# A nanobody interface on a DUF5615 domain

The target is a DUF5615 domain-containing protein from the Terrabacteria group, and the sequence used may be one domain of it.

Target sequence: MKLLLDEMWPPDIAVQLRRHGHDVDAVAARADFRTQPDPVVWAVAQHEARVIVTENVPDFRQMALEYQSQGRVHAGLIFTNNRRHPRHDRRTAGRLVTALLALLASTAVMTGREHWLD

The binder is a 122-residue nanobody, numbered sequentially along its chain rather than by an antibody scheme.

Starting sequence: QVQLQESGGGLVQPGGSLTLSCAASGYTSNILQMGWFRQAPGKENEGVAAIVLDVGYTTYADSVKGRFTISRDNAKDTVYLRMNSLKPEDTAIYYCASALRLTNRAGGYDYWGQGTQVTVSS

The two are predicted to dock like this:
């Protein structure tokens, strides 16, 4: 399973996950992604077979529905909730790393699916 | 394993219009982005327009915004550059390019066409 962290997350989360041997990229760490709209992030994620990790449920769910309406299968979505993973809490990065490591160690299949990170 | 073939270049008067085409063949399913570049004599290669094929998102150089339009026909793996209100400064060899990854620089494009000459003069 390959991940792409949305721009809302600090790139250090991706660094931590890569240190544990996982293929994880971050929009915030890629200069070519800076200020790119969500459709471009979506297109790149599908092209790279990466599961998007995001708080932006409405926009990414709509793009996944459009894929499905065309008979296409997307790489998967991991949704986070600001109430469970508040972005301004200093401990959130460590909690997100722990939660994503648990998911990455599982046998979960994300292709064509939505998953809510605990 | 991608071949790109440009067409539609030529001589045009200032204020005129041209449409360039670029047909992609080979392993085209891995192309994320296609773009147009131009090089005038004695100048560096300049990005003109690009399109993210899957979603149709377009970008343009400031010098061509409002005058040039990039579009796609994904069923044929063809992109177009419609050039309106042409100026002598638009005179250049125009190159089609394709990229396997998102990029805004010539060095990030993986496959290049042969180029087609556009000349804008009275």
């Amino acid at each position: 399973m390959k991940l792409l962290l949305d721009e809302m997350w600090p790139p250090d989360i991706a660094v931590q996950l890569r240190r544990h041997g996982h293929d994880v990229d971050a929009v915030a760490a890629r200069a070519d992604f800076r200020t790119q709209p969500d459709p471009v992030v979506w297109a790149v994620a599908q092209h790279e077979a990466r599961v998007i990790v995001t708080e932006n449920v409405p926009d990414f769910r709509q793009m996944a529905l459009e894929y499905q309406s065309q008979g296409r299968v997307h790489a998967g979505l991991i949704f986070t909730n600001n109430r469970r993973h508040p972005r301004h809490d200093r401990r959130t990065a460590g909690r997100l790393v722990t939660a994503l490591l648990a998911l990455l160690a599982s046998t979960a299949v994300m292709t064509g699916r939505e998953h809510w990170l605990d | 394993q991608v071949q790109l073939q440009e067409s539609g270049g030529g001589l045009v008067q200032p204020g005129g219009s041209l449409t360039l085409s670029c047909a992609a063949s080979g392993y085209t399913s891995n192309i994320l982005q296609m773009g147009w570049f131009r090089q005038a004599p004695g100048k560096e290669n300049e990005g003109v327009a690009a399109i993210v094929l899957d979603v149709g998102y377009t970008t343009y150089a400031d010098s061509v915004k409002g005058r040039f339009t990039i579009s796609r026909d994904n069923a044929k793996d063809t992109v177009y550059l419609r050039m309106n209100s042409l100026k002598p400064e638009d005179t250049a060899i125009y190159y089609c390019a394709s990229a396997l990854r998102l990029t805004n620089r010539a060095g990030g494009y993986d496959y290049w066409g042969q180029g087609t000459q556009v000349t804008v003069s009275s």

The site centres on a helical stretch of the target, where nonpolar Pro39, Val40, Ala43 and Val44 lead into Gln46, His47 and Glu48. Around it lie helical Asp32, Phe33 and Tyr67 and the loop residues Arg30, Gln36, Pro37 and Arg72. All structures and binding outcomes here come from computation, not measurement. Each step alters the parent sequence, meaning the best design so far, and is judged against it.

## Contacts around target His47

Step 1 is Leu32Phe in CDR1, where the binder's leucine rests against target Ala43 and His47. Our calculations indicate that the change strongly disfavors complex formation. No reliable binding pose emerges, perhaps because the larger ring cannot be accommodated in this version of the interface.

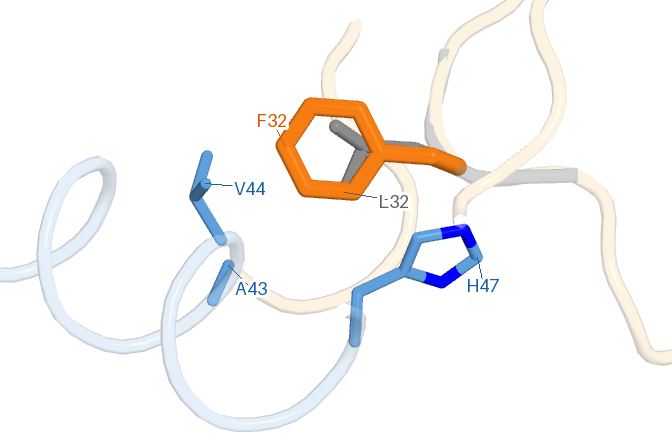
Leu32Phe overlaid on the parent's pose, with the old side chain gray, the new one orange and target Ala43, Val44 and His47 blue. Only one of the repeated predictions is pictured each time, with dashes for its possible hydrogen bonds; the text goes by what most predictions agree on, which may be fewer bonds.

Step 2, Leu100Asp, alters a CDR3 residue whose backbone hydrogen bonds to target His47. The predicted verdict is a large loss, and the model cannot place the binder with confidence. Aspartate has the same backbone groups, so the likely trouble lies in its side chain, a carboxylate that is costly to shield from water.

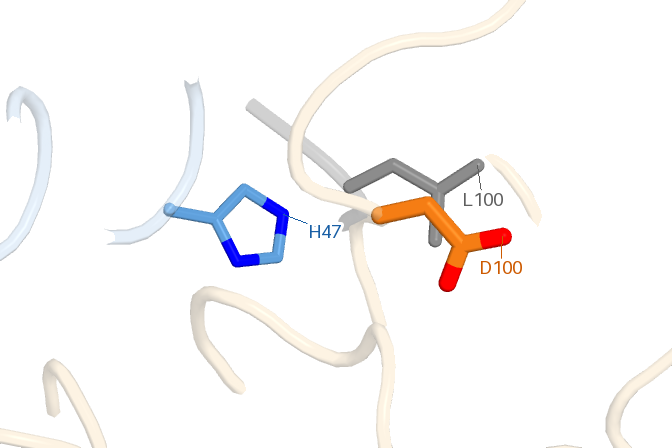
Leu100Asp overlaid on the parent's pose, beside target His47.

Step 3 combines Asn30Leu+Leu32Val+Leu102Tyr. In the parent, the backbone of Asn30 hydrogen bonds to target His47, Leu32 meets Ala43 and His47, and CDR3 Leu102 lies on target Asp32, Gln36, Val40 and Val44. With these changes in place, the binder is predicted to fall far short of the parent. It has no dependable pose, and the loss cannot be assigned to any one change.

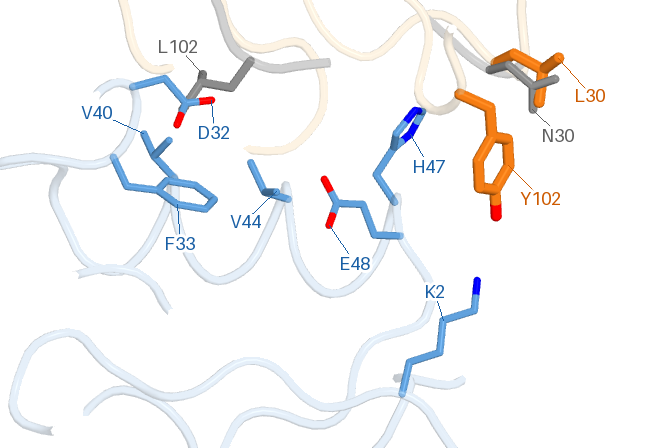
Leu102Tyr and Asn30Leu overlaid on the parent's pose, with target residues including Phe33, Val40, Val44 and His47.

Step 4 examines Leu32Arg, again replacing the leucine that covers target Ala43 and His47. The computed result is a large loss relative to the parent, with no convincing complex. A long, charged side chain is probably a poor partner for the alanine methyl group and the histidine ring.

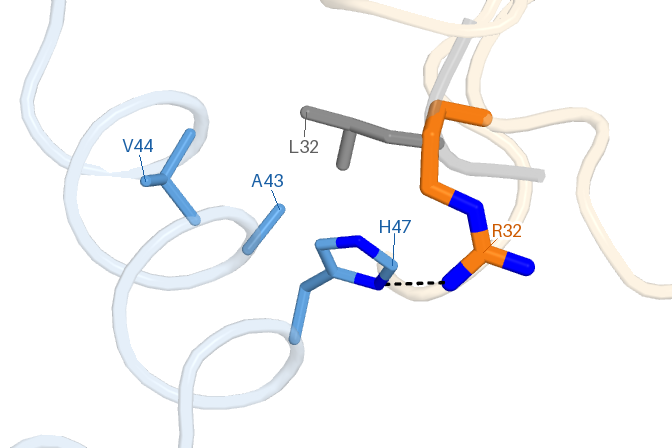
Leu32Arg with target Ala43, Val44 and His47.

## CDR2 and the target helix

Step 5 makes Ile31Leu+Val55Ile+Tyr57Phe. Binder Ile31, in CDR1, only grazes target His47, while in CDR2 Val55 contacts Pro39 and Ala43 and Tyr57 contacts Pro37 and Val40. The calculations indicate that this combination strongly disfavors binding, leaving the pose unresolved. All three changes are chemically conservative, which suggests that shape or the tyrosine hydroxyl matters, although their effects cannot be separated.

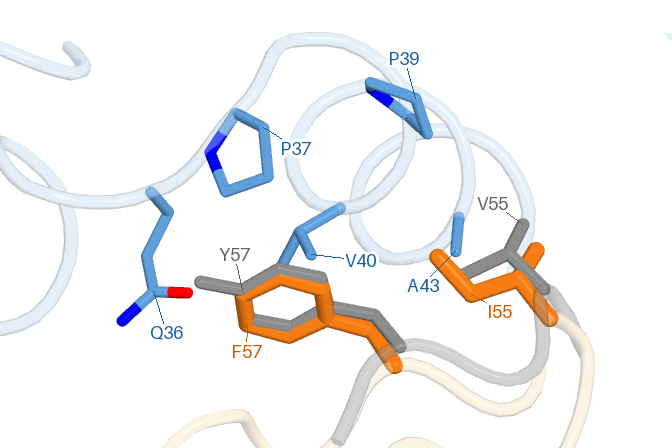
Val55Ile and Tyr57Phe with target Pro37, Pro39, Val40 and Ala43.

Step 6, Tyr57Arg, replaces the binder ring that lies against target Pro37 and Val40. The modelled verdict is a heavy loss, and no trustworthy pose is found. Aromatic rings pack well against proline, and flexible, charged arginine presumably cannot supply the same surface.

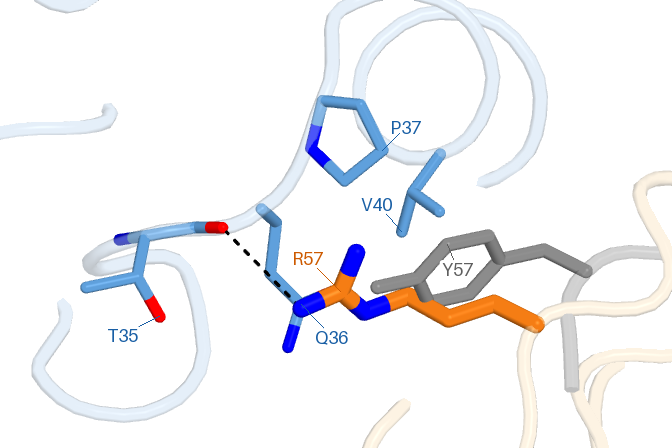
Tyr57Arg with target Gln36, Pro37 and Val40.

Step 7 is Asp54Met. The binder's CDR2 aspartate forms a hydrogen bond with target Tyr67 and a salt bridge with Arg72. With methionine in place, the binder is predicted to outbind the parent, and this variant becomes the new parent sequence. Met54 gives up both polar interactions and settles against target Ala43 and Gln46. Exposed salt bridges often contribute little because water competes for both partners, so covering more of the helix is plausibly the better trade.

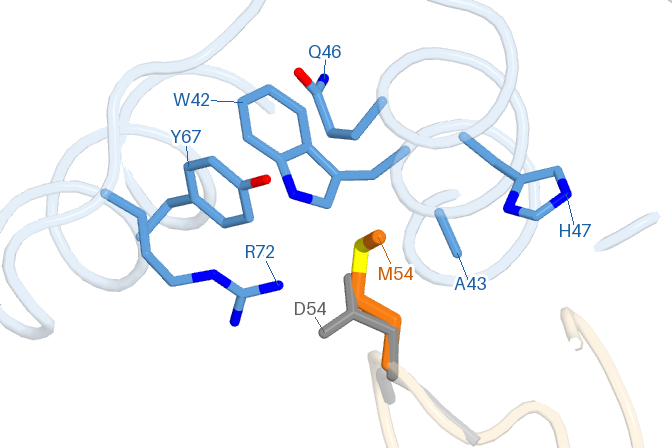
Asp54Met with target Ala43, Gln46, Tyr67 and Arg72.

## CDR1 beside target Ala43 and His47

Step 8 examines Leu32Ile, at the binder leucine that still contacts target Ala43 and His47. The predicted result is a large loss, without a well-defined pose. Isoleucine is as hydrophobic as leucine but branches next to the backbone, so the difference probably lies in shape.

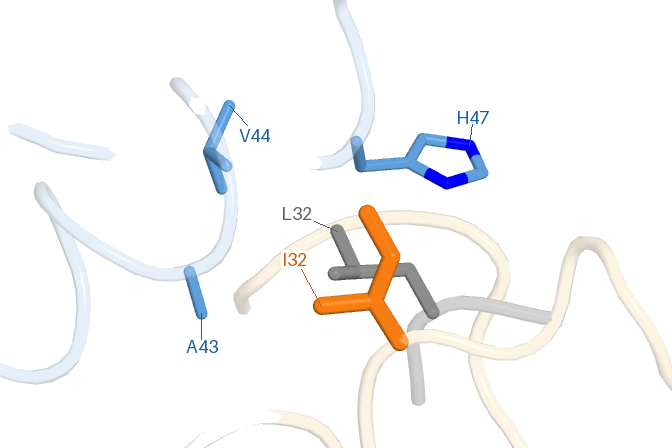
Leu32Ile with target Ala43, Val44 and His47.

Step 9 applies Leu32Phe to the Met54 parent, replacing the same contacts with target Ala43 and His47. Our calculations indicate that the change favors complex formation, and it is carried forward. The ring retains both contacts and also reaches target Val44, likely covering more of the helix face.

This is the change that fared so poorly in step 1, and the two variants differ only at binder position 54. Met54 and Phe32 both touch target Ala43, so they may form a joint nonpolar surface that Asp54 does not support. A change rejected in one background can therefore deserve another test once a neighbor has changed.

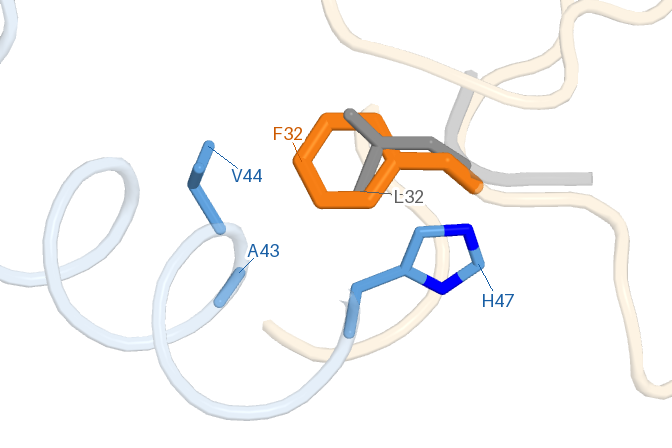
Leu32Phe with target Ala43, Val44 and His47.

Step 10, Ile31Ser, alters the binder residue that makes only glancing contact with target His47. The computed verdict is neutral, and the parent keeps Ile31. Serine brushes the histidine just as lightly, suggesting that this side chain contributes little.

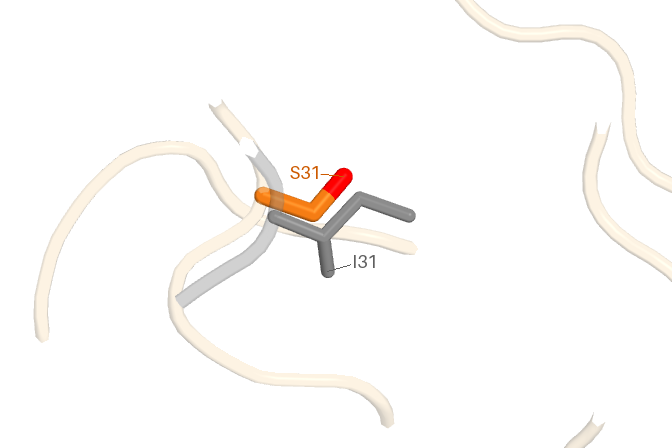
Ile31Ser, with no target residue near enough to be drawn.

## Side chains along the helix face

Step 11 is Leu102Arg. In the current parent, this CDR3 leucine sits among target Phe33, Gln36, Val40 and Val44. With arginine in place, the binder is expected to underperform the parent badly, and the model settles on no clear pose. The change probably forces a bulky charged group into a largely nonpolar patch.

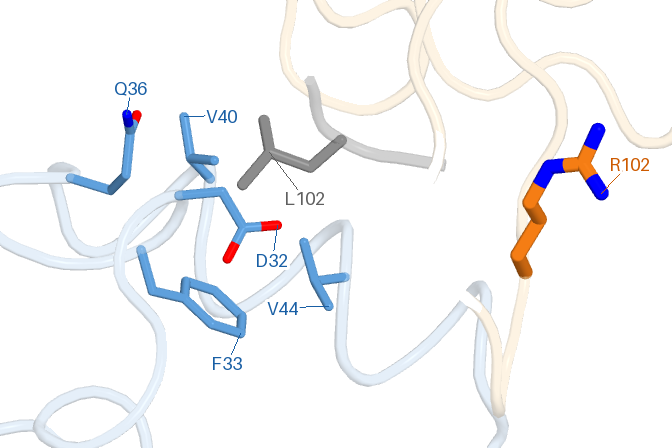
Leu102Arg overlaid on the parent's pose, with target Asp32, Phe33, Gln36, Val40 and Val44.

Step 12 examines Phe32Ser, replacing the binder ring that spans target Ala43, Val44 and His47. The modelled result is a large loss, with no credible docked arrangement. Small, polar serine would leave most of that surface uncovered, the reverse of its apparently minor effect at the neighboring binder position 31.

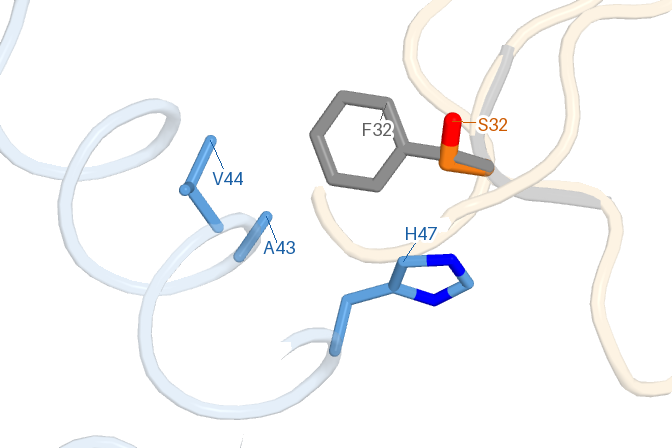
Phe32Ser overlaid on the parent's pose, with target Ala43, Val44 and His47.

Step 13, Val55Leu, lengthens the CDR2 side chain that rests on target Pro39 and Ala43. The calculations indicate that it strongly disfavors complex formation. Yet Leu55 keeps both contacts and adds target Val40, while binder Arg101 gains a salt bridge with target Asp25. These contacts do not explain the loss, and they show that a design can touch more of the target and still fare worse.

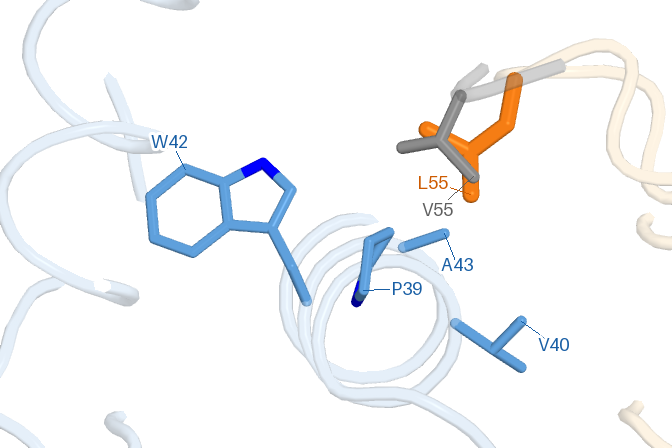
Val55Leu with target Pro39, Val40, Trp42 and Ala43.

## The polar rim and the adjoining CDR3 patch

Step 14 is Arg101His. The binder's arginine forms a salt bridge with target Glu48 but also lies near the like charge of target Arg30. The predicted verdict is neutral, so Arg101 stays. Histidine makes only slight contact with Glu48, and the lost attraction may be offset by the relief of repulsion.

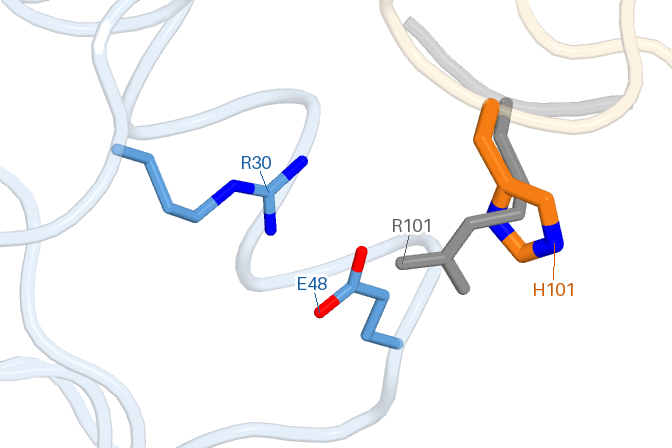
Arg101His with target Arg30 and Glu48.

Step 15, Asn30His, alters the CDR1 residue whose backbone hydrogen bonds to target His47. With histidine in place, the binder appears in the model to roughly match the parent, which is retained. His30 only skims the target histidine, and the bridge from binder Arg101 to target Glu48 also disappears. Neither polar interaction seems essential.

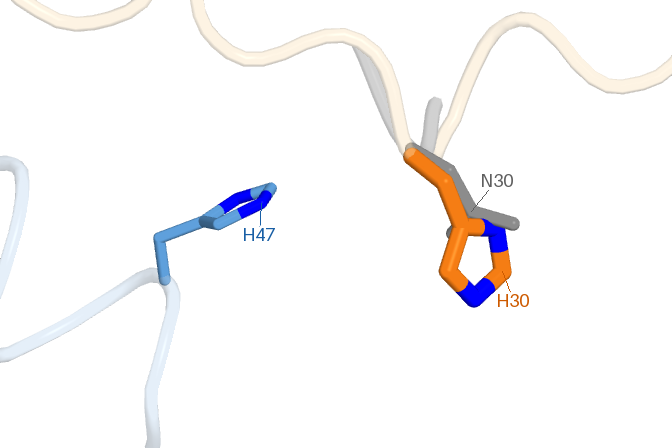
Asn30His with target His47.

Step 16 examines Leu102Ala, shortening the binder side chain that contacts target Phe33, Gln36, Val40 and Val44. The computed result is a large loss, and the binder's placement becomes uncertain. A lone methyl group is probably too small to fill this patch.

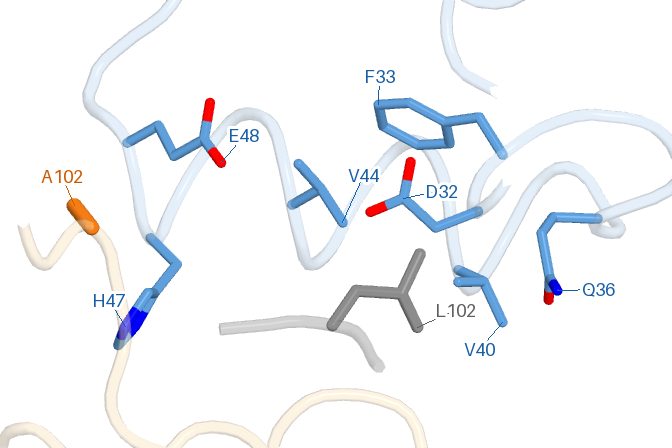
Leu102Ala overlaid on the parent's pose, with target residues including Phe33, Gln36, Val40 and Val44.

Step 17, Asn30Glu, puts an acidic residue at the binder position that bonds through its backbone to target His47. Our calculations indicate that it is about neutral toward complex formation, and it is not adopted. Glu30 retains only marginal contact with His47. Tolerance of both histidine and glutamate suggests an edge position with access to solvent.

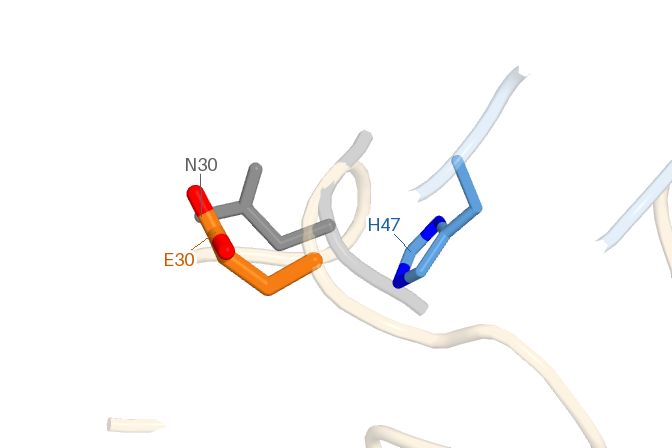
Asn30Glu with target His47.

Step 18 is Leu102Val, again at the binder leucine lying on target Phe33, Gln36, Val40 and Val44. The modelled verdict is parity, and the parent keeps leucine. Valine holds these contacts except for Val40, which binder Val52 now touches, while binder Met54 extends to target His47. Valine seems large enough to serve where alanine does not, perhaps helped by these adjustments.

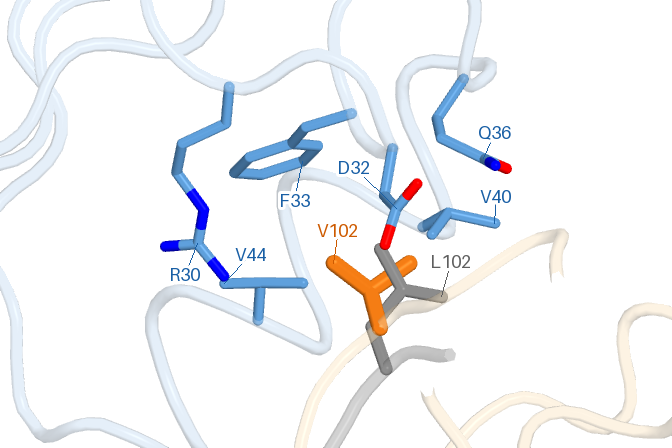
Leu102Val with target Phe33, Gln36, Val40 and Val44.

Step 19 combines Asn30Ser+Asn104Thr+Gly107Glu. Binder Asn30 makes its backbone hydrogen bond to target His47, whereas CDR3 Asn104 and Gly107 have no consistent target contact. With these changes in place, the binder is predicted to outbind the parent, and all three are kept. Ser30 preserves the backbone bond, Thr104 rests against target Asp32, and Glu107 still makes no lasting contact. Binder Val52 also meets target Val40. The added packing may help, but no variant isolates any of these changes, and the Val52 contact appeared in step 18 without a gain.

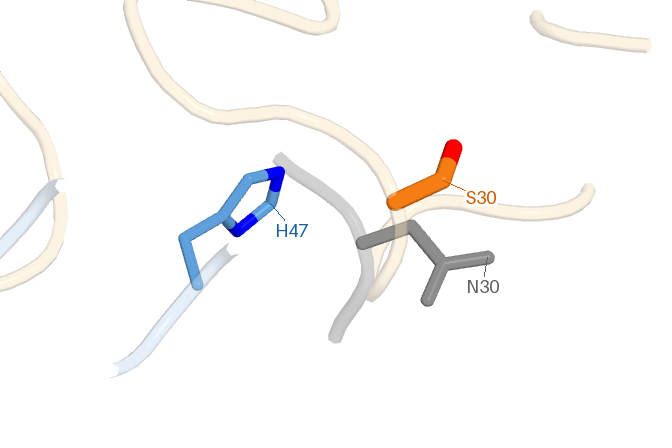
Asn30Ser with target His47.

## What the target asks of a binder

The best design overall carries Asn30Ser+Leu32Phe+Asp54Met+Asn104Thr+Gly107Glu. It is predicted to bind far better than the starting nanobody, although confidence in its modelled interface is only moderate.

Final sequence: QVQLQESGGGLVQPGGSLTLSCAASGYTSSIFQMGWFRQAPGKENEGVAAIVLMVGYTTYADSVKGRFTISRDNAKDTVYLRMNSLKPEDTAIYYCASALRLTTRAEGYDYWGQGTQVTVSS

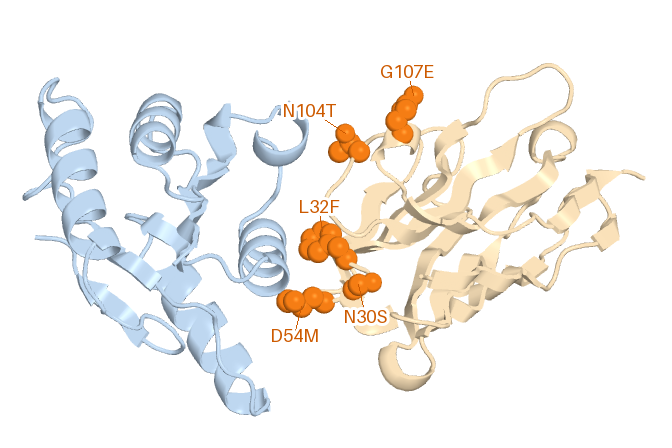
The final complex, with the target pale blue, the binder pale orange and the side chains that differ from the start as orange spheres.

The predictions favor closely fitted nonpolar coverage of the target surface from Pro37 to His47. Binder position 32 does best with phenylalanine over target Ala43, Val44 and His47, provided that methionine occupies position 54, beside Ala43 and Gln46. In CDR2, they favor keeping the compact Val55 on target Pro39 and Ala43 and the aromatic Tyr57 on Pro37 and Val40. Binder position 102 calls for a medium aliphatic side chain, leucine or valine, against the patch around target Phe33 and Val44. Leucine is best retained at binder position 100, whose backbone bonds to target His47.

The rim is more permissive in the models. Binder positions 30, 31 and 101 accept the polar replacements tried singly, and neither salt bridge, to target Glu48 or to Arg72, appears necessary. Ser30, Thr104 and Glu107 are supported only as a set.

The predictions argue against arginine at binder positions 32, 57 and 102, aspartate at 100, and very small side chains at 32 and 102. They also warn against treating hydrophobic residues as interchangeable, since isoleucine at 32 and leucine at 55 each bring a large computed loss.